Designing a minibinder against a MaoC-like domain

The starting design is a 73-residue minibinder that lays one strand and one helix against a MaoC-like domain-containing protein from a Rhodospirillaceae bacterium. All structures and binding effects described here are predicted by a model, and none is an experimental finding.

Target sequence: MAILTADTPVGFELPPIARRFDVSMFAAGGMKTIHNDDEAARAEGLEGAVAVGPQVASLIFRLMSMCFGEGWIVGGRNAITFRRPVGVNDYCIARGVVRTKEPEGDGKLRLECEVWVETEKGEKAIVGTCSGLVDA

Starting design: MKIKDYDGFRIILEEKDEGKYNATIYDLKNDDTLEMKISAHKDNTVEMDQKASSKINSVIVVLLIDLILLLIL

Predicted structure:
Amino acid sequence: MAILTADTPVGFELPPIARRFDVSMFAAGGMKTIHNDDEAARAEGLEGAVAVGPQVASLIFRLMSMCFGEGWIVGGRNAITFRRPVGVNDYCIARGVVRTKEPEGDGKLRLECEVWVETEKGEKAIVGTCSGLVDA
Amino acid sequence: MKIKDYDGFRIILEEKDEGKYNATIYDLKNDDTLEMKISAHKDNTVEMDQKASSKINSVIVVLLIDLILLLIL
């Protein structure tokens, strides 16, 4: 059941979703990496272990799936930029706002959203746009 | 070209040019596919377009998209 419809106004704030990226999510068969070991990460100039970027981005894709349902799967588009690493065990929130609504043919509207992931440190780790289809 | 089978799904990943990929997810139990065009840019921007042939289980597809990005990035 999709949250967004043809009647959703521009400016609508998407219901956010949040996740903490636990270090166990990044186990590598006992291998120490920048994603599971603070000392390995510090050797590369980081403050400590960091979450894997694509898994942080999946929070946005989950938000899109929740908001568009089938319209995300069959016709989803995104353009996102990885701005900052997210520390392991950091709390992240995926947010978005509907910015445009345009006809796309075949009885569909494309709703484009500004999207981002913010951390508990107040930084945007991922920014960009996503869009999906709804029935006109 | 990489092929990965995962829990009844087959992922086919083809690099078409530096940073440009075609990915296909086949649901081997059903007659469903999801196709993706992916561009990974030097400025840490990723662009993805998705097209499915019919309804596909969205929960599993989200997990498989994450796996595809791990293989690329």

The binder's fifth strand runs along a target strand, with N44, V46, M48 and Q50 making backbone hydrogen bonds to target F82, I80, N78 and G76, respectively. Its helix lies alongside, setting V61 against target I73, D66 against target S58, L69 against target F61 and L70 against target P54. Below, target residues are always marked as such, and all others belong to the binder. Each mutant is made from and compared with the incumbent, the best design so far.

The first mutant combines N44→F, Q50→R, A52→F and S58→Y, and computed binding goes down sharply. In the starting design, N44 rests on target F82, Q50 hydrogen-bonds to the backbone of target W72, A52 touches target V74, and S58 has no steady partner. The mutant cannot be placed with confidence. Every replacement is larger, so crowding is plausible, but no single mutation can be blamed.

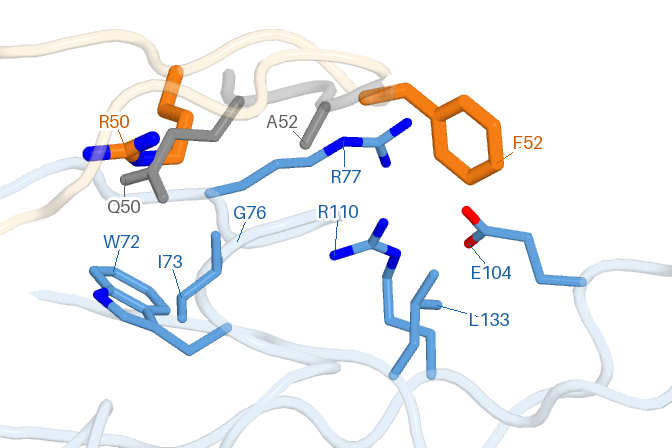
Q50→R and A52→F near target W72, I73, G76 and R77, with old side chains in gray, new ones in orange and target residues in blue. These views use one predicted model apiece and draw its polar contacts as dashes; only those that persist from model to model count as bonds in the text.

M48→L alone is predicted to be deleterious. Methionine lies against target F61 and N78 from the middle of the paired strand, and with leucine the model finds no reliable pose. Both are hydrophobic, so shape probably matters: a flexible, unbranched chain can reach where a shorter, branched one cannot.

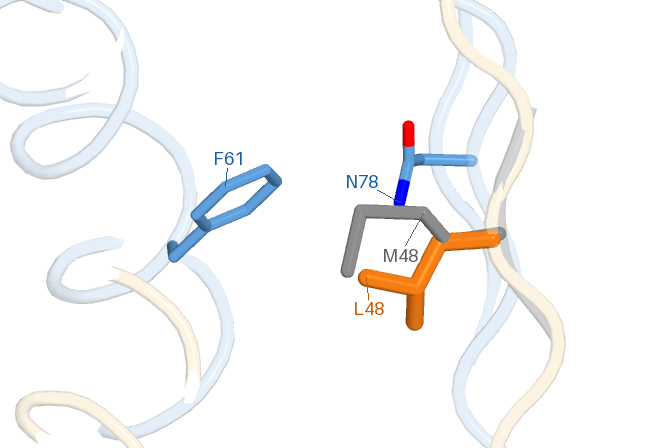
M48→L beside target F61 and N78.

A52→V makes the design less likely to bind, by the model. The alanine sits in the loop after the strand, against target V74, and the valine mutant has no dependable placement. This turn may have little room for a side chain that branches close to the backbone.

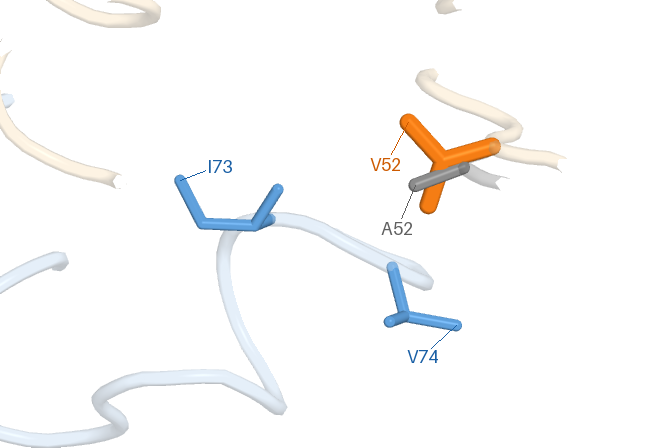
A52→V beside target I73 and V74.

Q50→L is favored by the calculation and gives a new incumbent. Leucine gives up the glutamine's hydrogen bond to the backbone of target W72, but keeps the packing on target W72 and G76 and the backbone pairing, and adds contact with target I73. A nonpolar side chain seems to suit this greasy patch. Elsewhere, V62 meets target R62, while the packing of A52 on target V74 and of D66 on target S58 falls away.

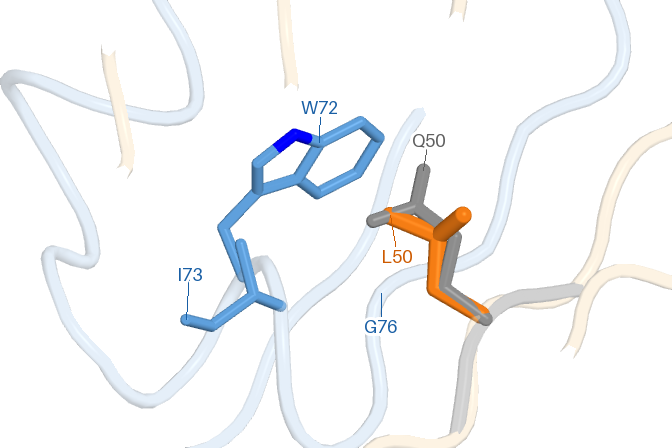
Q50→L among target W72, I73 and G76.

With V46→T, M48→L, A52→S and V61→A together, the design is much less likely to bind, by the model. In the incumbent, the backbones of V46, M48 and A52 bond to target I80, N78 and I73, and V61 leans on target I73. No trustworthy pose remains. M48→L was already unfavorable alone, and the loss of nonpolar surface at 46 and 61 may add to the cost.

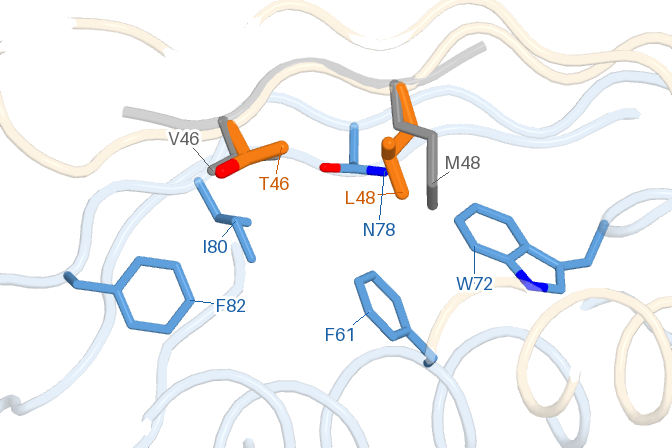
M48→L and V46→T, overlaid on the earlier pose, with target F61, W72, N78, I80 and F82.

The set N44→Y, L50→W, A52→V and K55→Y is strongly disfavored by the calculation. It replaces the leucine on target W72 and I73 with a bulky ring system and removes the charge that lets K55 form a salt bridge with target E70. It also repeats the valine at 52. Any of these could contribute, and the pose is too uncertain to show new contacts.

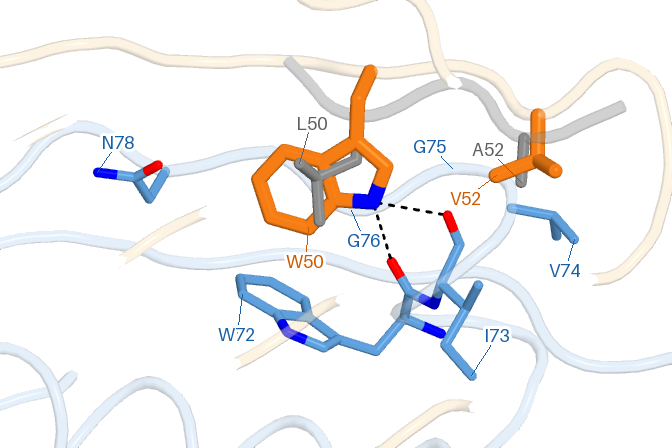
L50→W and A52→V with target W72 through G76 and N78.

For I56→D, computed binding goes down. This loop isoleucine only grazes target I73, and aspartate makes no steady contact, so direct contacts explain little. Elsewhere, V46 gains target F82, but L70 leaves target P54 and the salt bridge from K55 to target E70 disappears. A negative charge next to K55 may compete for the lysine or reshape the loop.

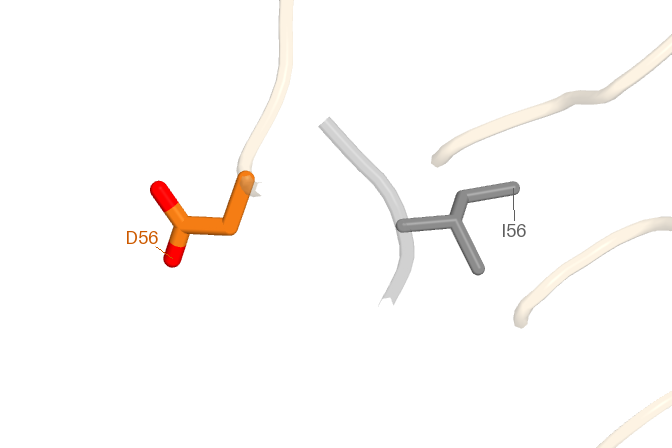
I56→D, with the earlier binder overlaid on the new pose.

Combining E47→Y, L50→F, S58→Q and L69→M is predicted to be highly deleterious. The changes span strand and helix: E47 had rested on target A79, L50 on the patch around target W72, and L69 on target P54 and F61, while S58 only brushed target S65. The model cannot settle on a complex, which leaves the cause unresolved.

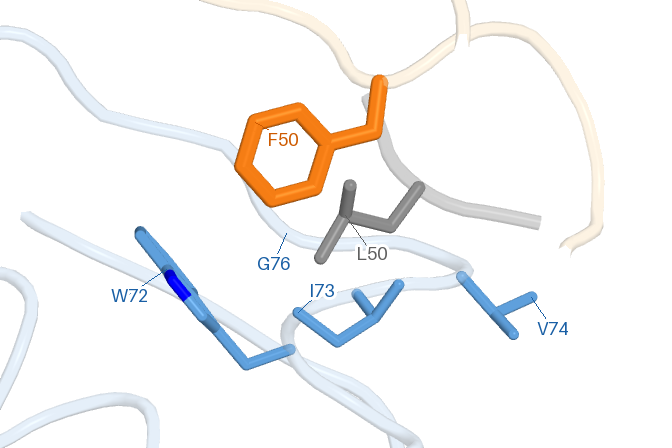
L50→F with target W72, I73, V74 and G76.

The mutant carrying E47→D, L50→M, A52→V and V61→R shows a steep fall in computed binding. L50, A52 and V61 all meet target I73 in the incumbent, and no convincing pose survives their replacement. Arginine would bring a charge to that nonpolar contact, and aspartate is generally a poor strand former, though neither effect is tested separately.

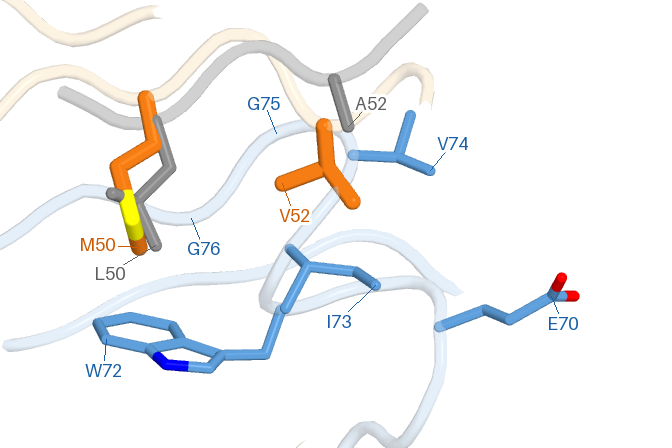
L50→M and A52→V, overlaid on the earlier pose, with target E70 and W72 through G76.

E47→F, M48→I, K55→M and V62→T together leave the design far less likely to bind, by the model. M48 and V62 both touch target F61 in the incumbent, and K55 pairs with target E70. The mutant's placement is uncertain, but poorer coverage of the phenylalanine and loss of the charge pair are reasonable suspects.

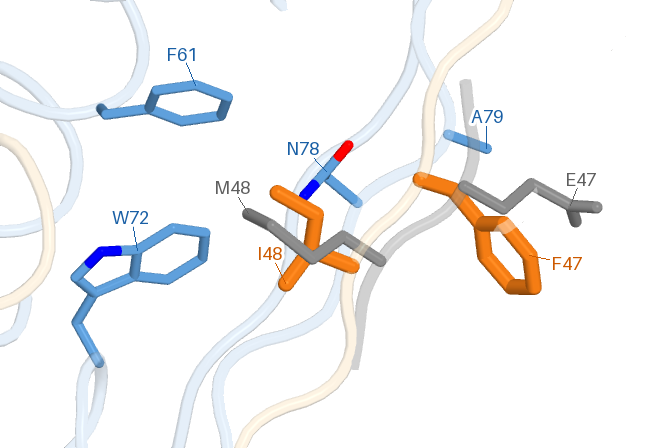
M48→I and E47→F, overlaid on the earlier pose, with target F61, W72, N78 and A79.

Next come V46→I, L50→D, S58→D and D66→S, which the calculation heavily disfavors. Beforehand, S58 and D66 make only glancing contacts and V46 pairs through its backbone, whereas L50 packs against target W72 and I73. Burying an aspartate there would be costly. That is an inference from chemistry, since there is no reliable pose to inspect.

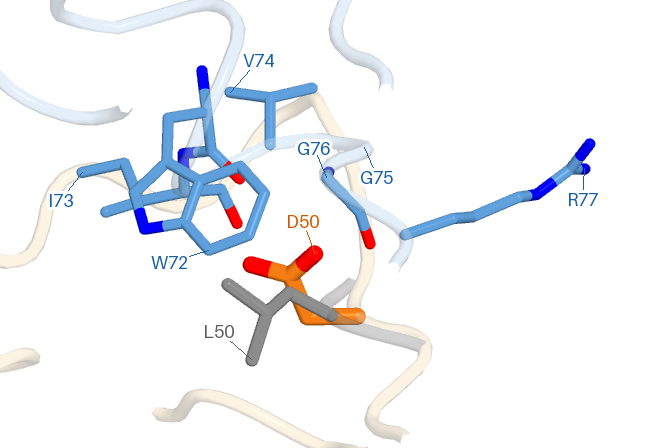
L50→D, overlaid on the earlier pose, with target W72 through R77.

With D66→E, computed binding goes up greatly, and the mutation joins L50 in the incumbent. Aspartate hardly reaches target P54 and S58. Glutamate packs against target P54 and Q55 and hydrogen-bonds to target Q55 and S58. The charge is unchanged, so the gain probably comes from the reach of one extra methylene. The strand and loop also gain contacts: M48 meets target W72 and adds a hydrogen bond to target N78, and the backbone of A52 bonds to target V74.

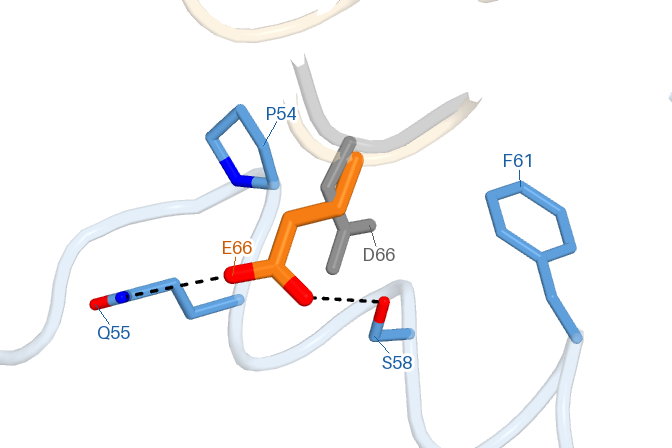
D66→E with target P54, Q55, S58 and F61.

L70→H is predicted to be neutral, and the incumbent stays. Leucine at the end of the helix rests on target P54, while histidine only skims target V52 and P54. That packing apparently contributes little, perhaps because E66 and L69 also lie by the proline.

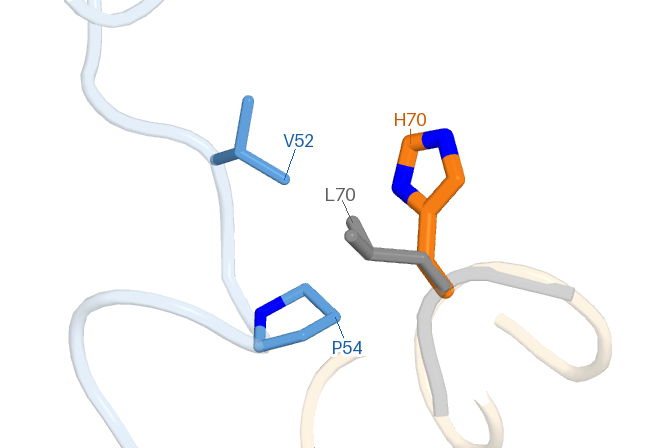
L70→H beside target V52 and P54.

L34→V leaves computed binding about where it was and is not adopted here. On the fourth strand, leucine brushes target I73 and valine makes fuller contact. Other binder residues already cover that isoleucine, which may be why the extra packing makes no clear difference.

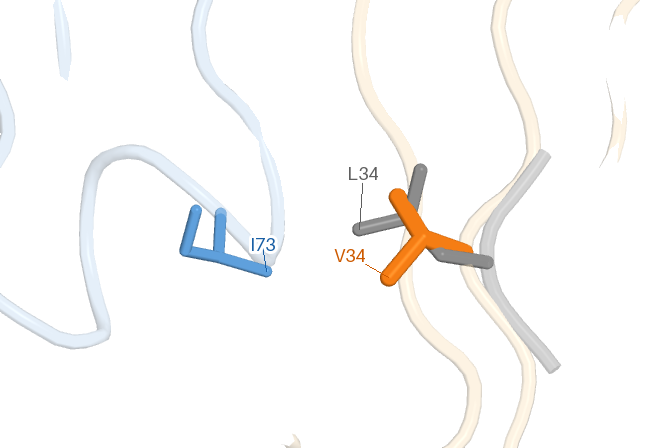
L34→V beside target I73.

V46→L is neither favored nor disfavored by the calculation, so valine remains. The backbone bond to target I80 persists, while side-chain packing moves from target F82 to target I80. N44 and L73 also lose their packing on target F82. This looks like an even trade of nonpolar contacts.

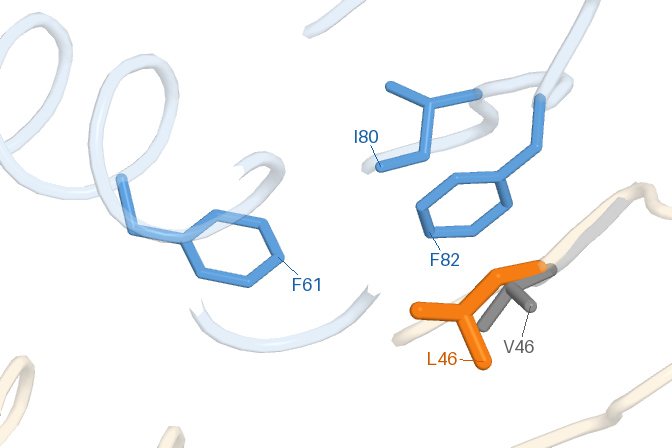
V46→L with target F61, I80 and F82.

The combination of L34→V, K51→N, S58→P and L70→H is predicted to be beneficial, and all four pass into the incumbent. Binder S58 had hydrogen-bonded to target S65 and touched target I73; proline loses the bond and lies against target G69 and I73. N51, like the lysine, only grazes target I73 and V74. V34 and H70 behave as they did alone, and L73 loses target P54. Since the mutations at 34 and 70 were individually neutral, and proline often suits the start of a helix, P58 is a tempting explanation. It is never isolated, however, so N51 or a joint effect remains possible.

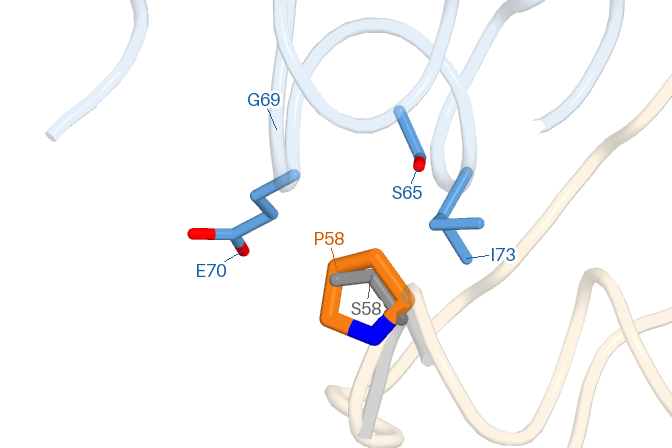
Binder S58→P with target S65, G69, E70 and I73.

Under L50→K, A52→L, I65→M and E66→T, computed binding drops a long way. Lysine keeps the leucine's packing and hydrogen-bonds to the backbone of target W72, but brings charge to a nonpolar patch. Threonine stays near target P54 and Q55 without the glutamate's hydrogen bond to target S58. The backbone bond at 52 shifts from target V74 to target I73, and M65 retains target F61 and W72. M48 loses both of those rings and V34 loses target I73, suggesting a broadly loosened fit.

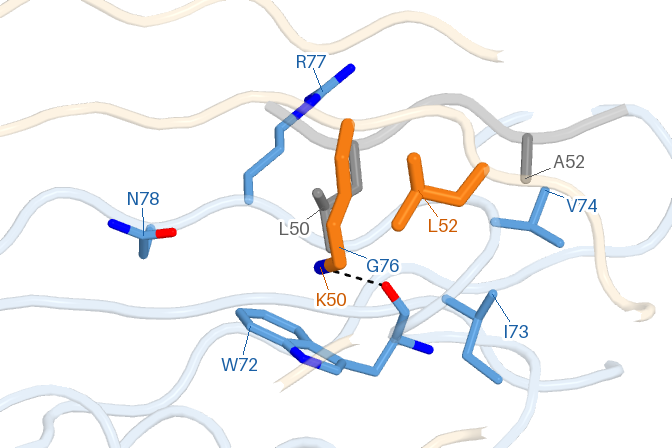
L50→K and A52→L with target W72, I73, V74 and G76 through N78.

A mutant with V46→L, D49→Y, L50→V and L69→W is much less likely to bind, by the model. Tyrosine still lies along target R77 but cannot reproduce the aspartate's salt bridge. The shorter V50 no longer reaches target W72, and M48 loses it too. Tryptophan extends the contacts at 69 to target A57 and F82, and V50 adds a backbone bond to target G75, yet these additions apparently do not make up for the losses.

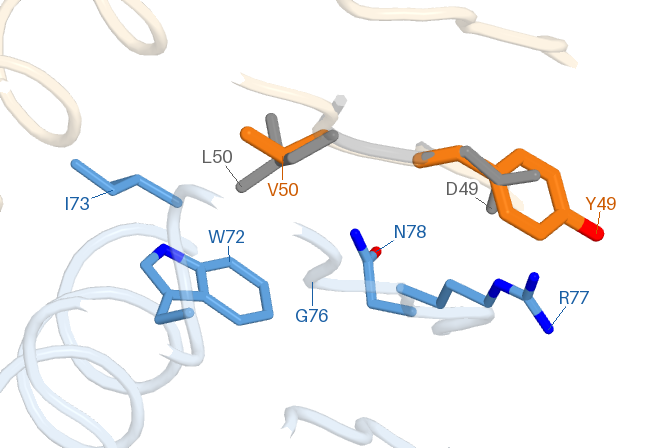
L50→V and D49→Y with target W72, I73 and G76 through N78.

N44→H, D49→W, L50→H and P58→L together are disfavored by the calculation. H44 preserves the contacts with target F82, and L58 keeps the proline's partners while adding target M1. H50 gains hydrogen bonds to the target backbone but leaves target I73, and W49 touches target R77 without a salt bridge. M48 again loses target F61 and W72. The new polar bonds may be a poor exchange for that packing and charge pair, although the four effects cannot be separated.

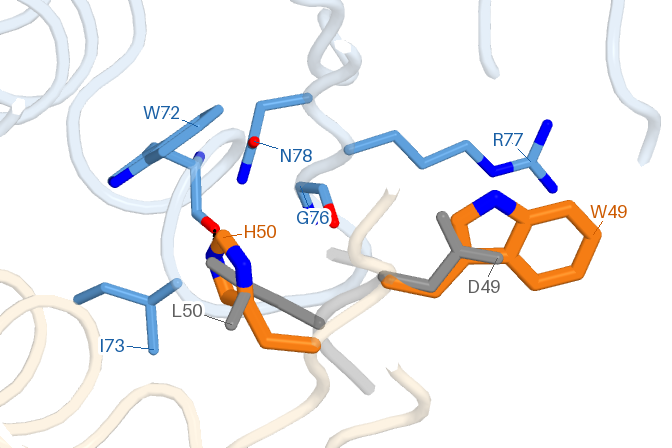
L50→H and D49→W with target W72, I73 and G76 through N78.

The best design overall carries L34→V, Q50→L, K51→N, S58→P, D66→E and L70→H. By the model it is far more likely to bind than the starting design, and its interface is predicted with confidence.

Final design: MKIKDYDGFRIILEEKDEGKYNATIYDLKNDDTVEMKISAHKDNTVEMDLNASSKINPVIVVLLIELILHLIL

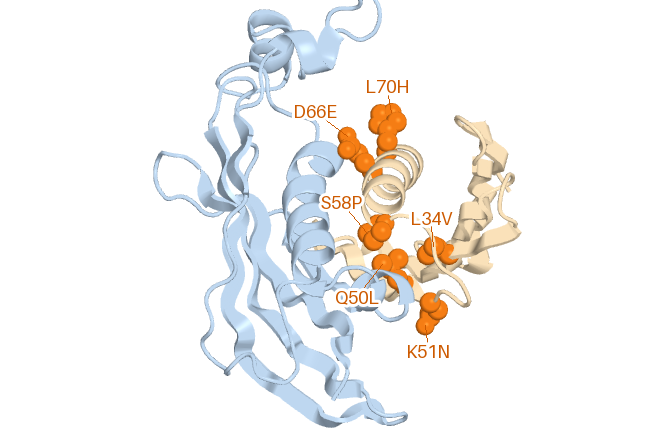
The final complex, with the target in pale blue, the binder in pale orange and side chains that differ from the start as orange spheres.

Against this target, the predictions favor a strand whose positions 44, 46, 48 and 50 pair with the backbone of target F82, I80, N78 and G76, together with nonpolar cover for target F61, W72 and I73. Single mutations support methionine over leucine at 48, leucine over glutamine at 50, and alanine over valine at 52. From the helix, V61, V62, I65 and L69 complete the nonpolar face, and position 66 does best with a glutamate long enough to hydrogen-bond near target Q55 and S58. Proline at 58 and the charges of D49 and K55, facing target R77 and E70, belong to the favored design, though their separate worth is untested. Positions 34, 46 and 70 tolerate the single substitutions tried.

The predictions argue against branched side chains at 48 and 52 and against aspartate at 56. Every mutant that replaces L50, whether with a charged, aromatic or other nonpolar residue, is also disfavored, though always in company with other mutations. What they favor is an intact strand pairing with M48 and L50 seated on the target's hydrophobic patch, even over alternatives that add contacts elsewhere.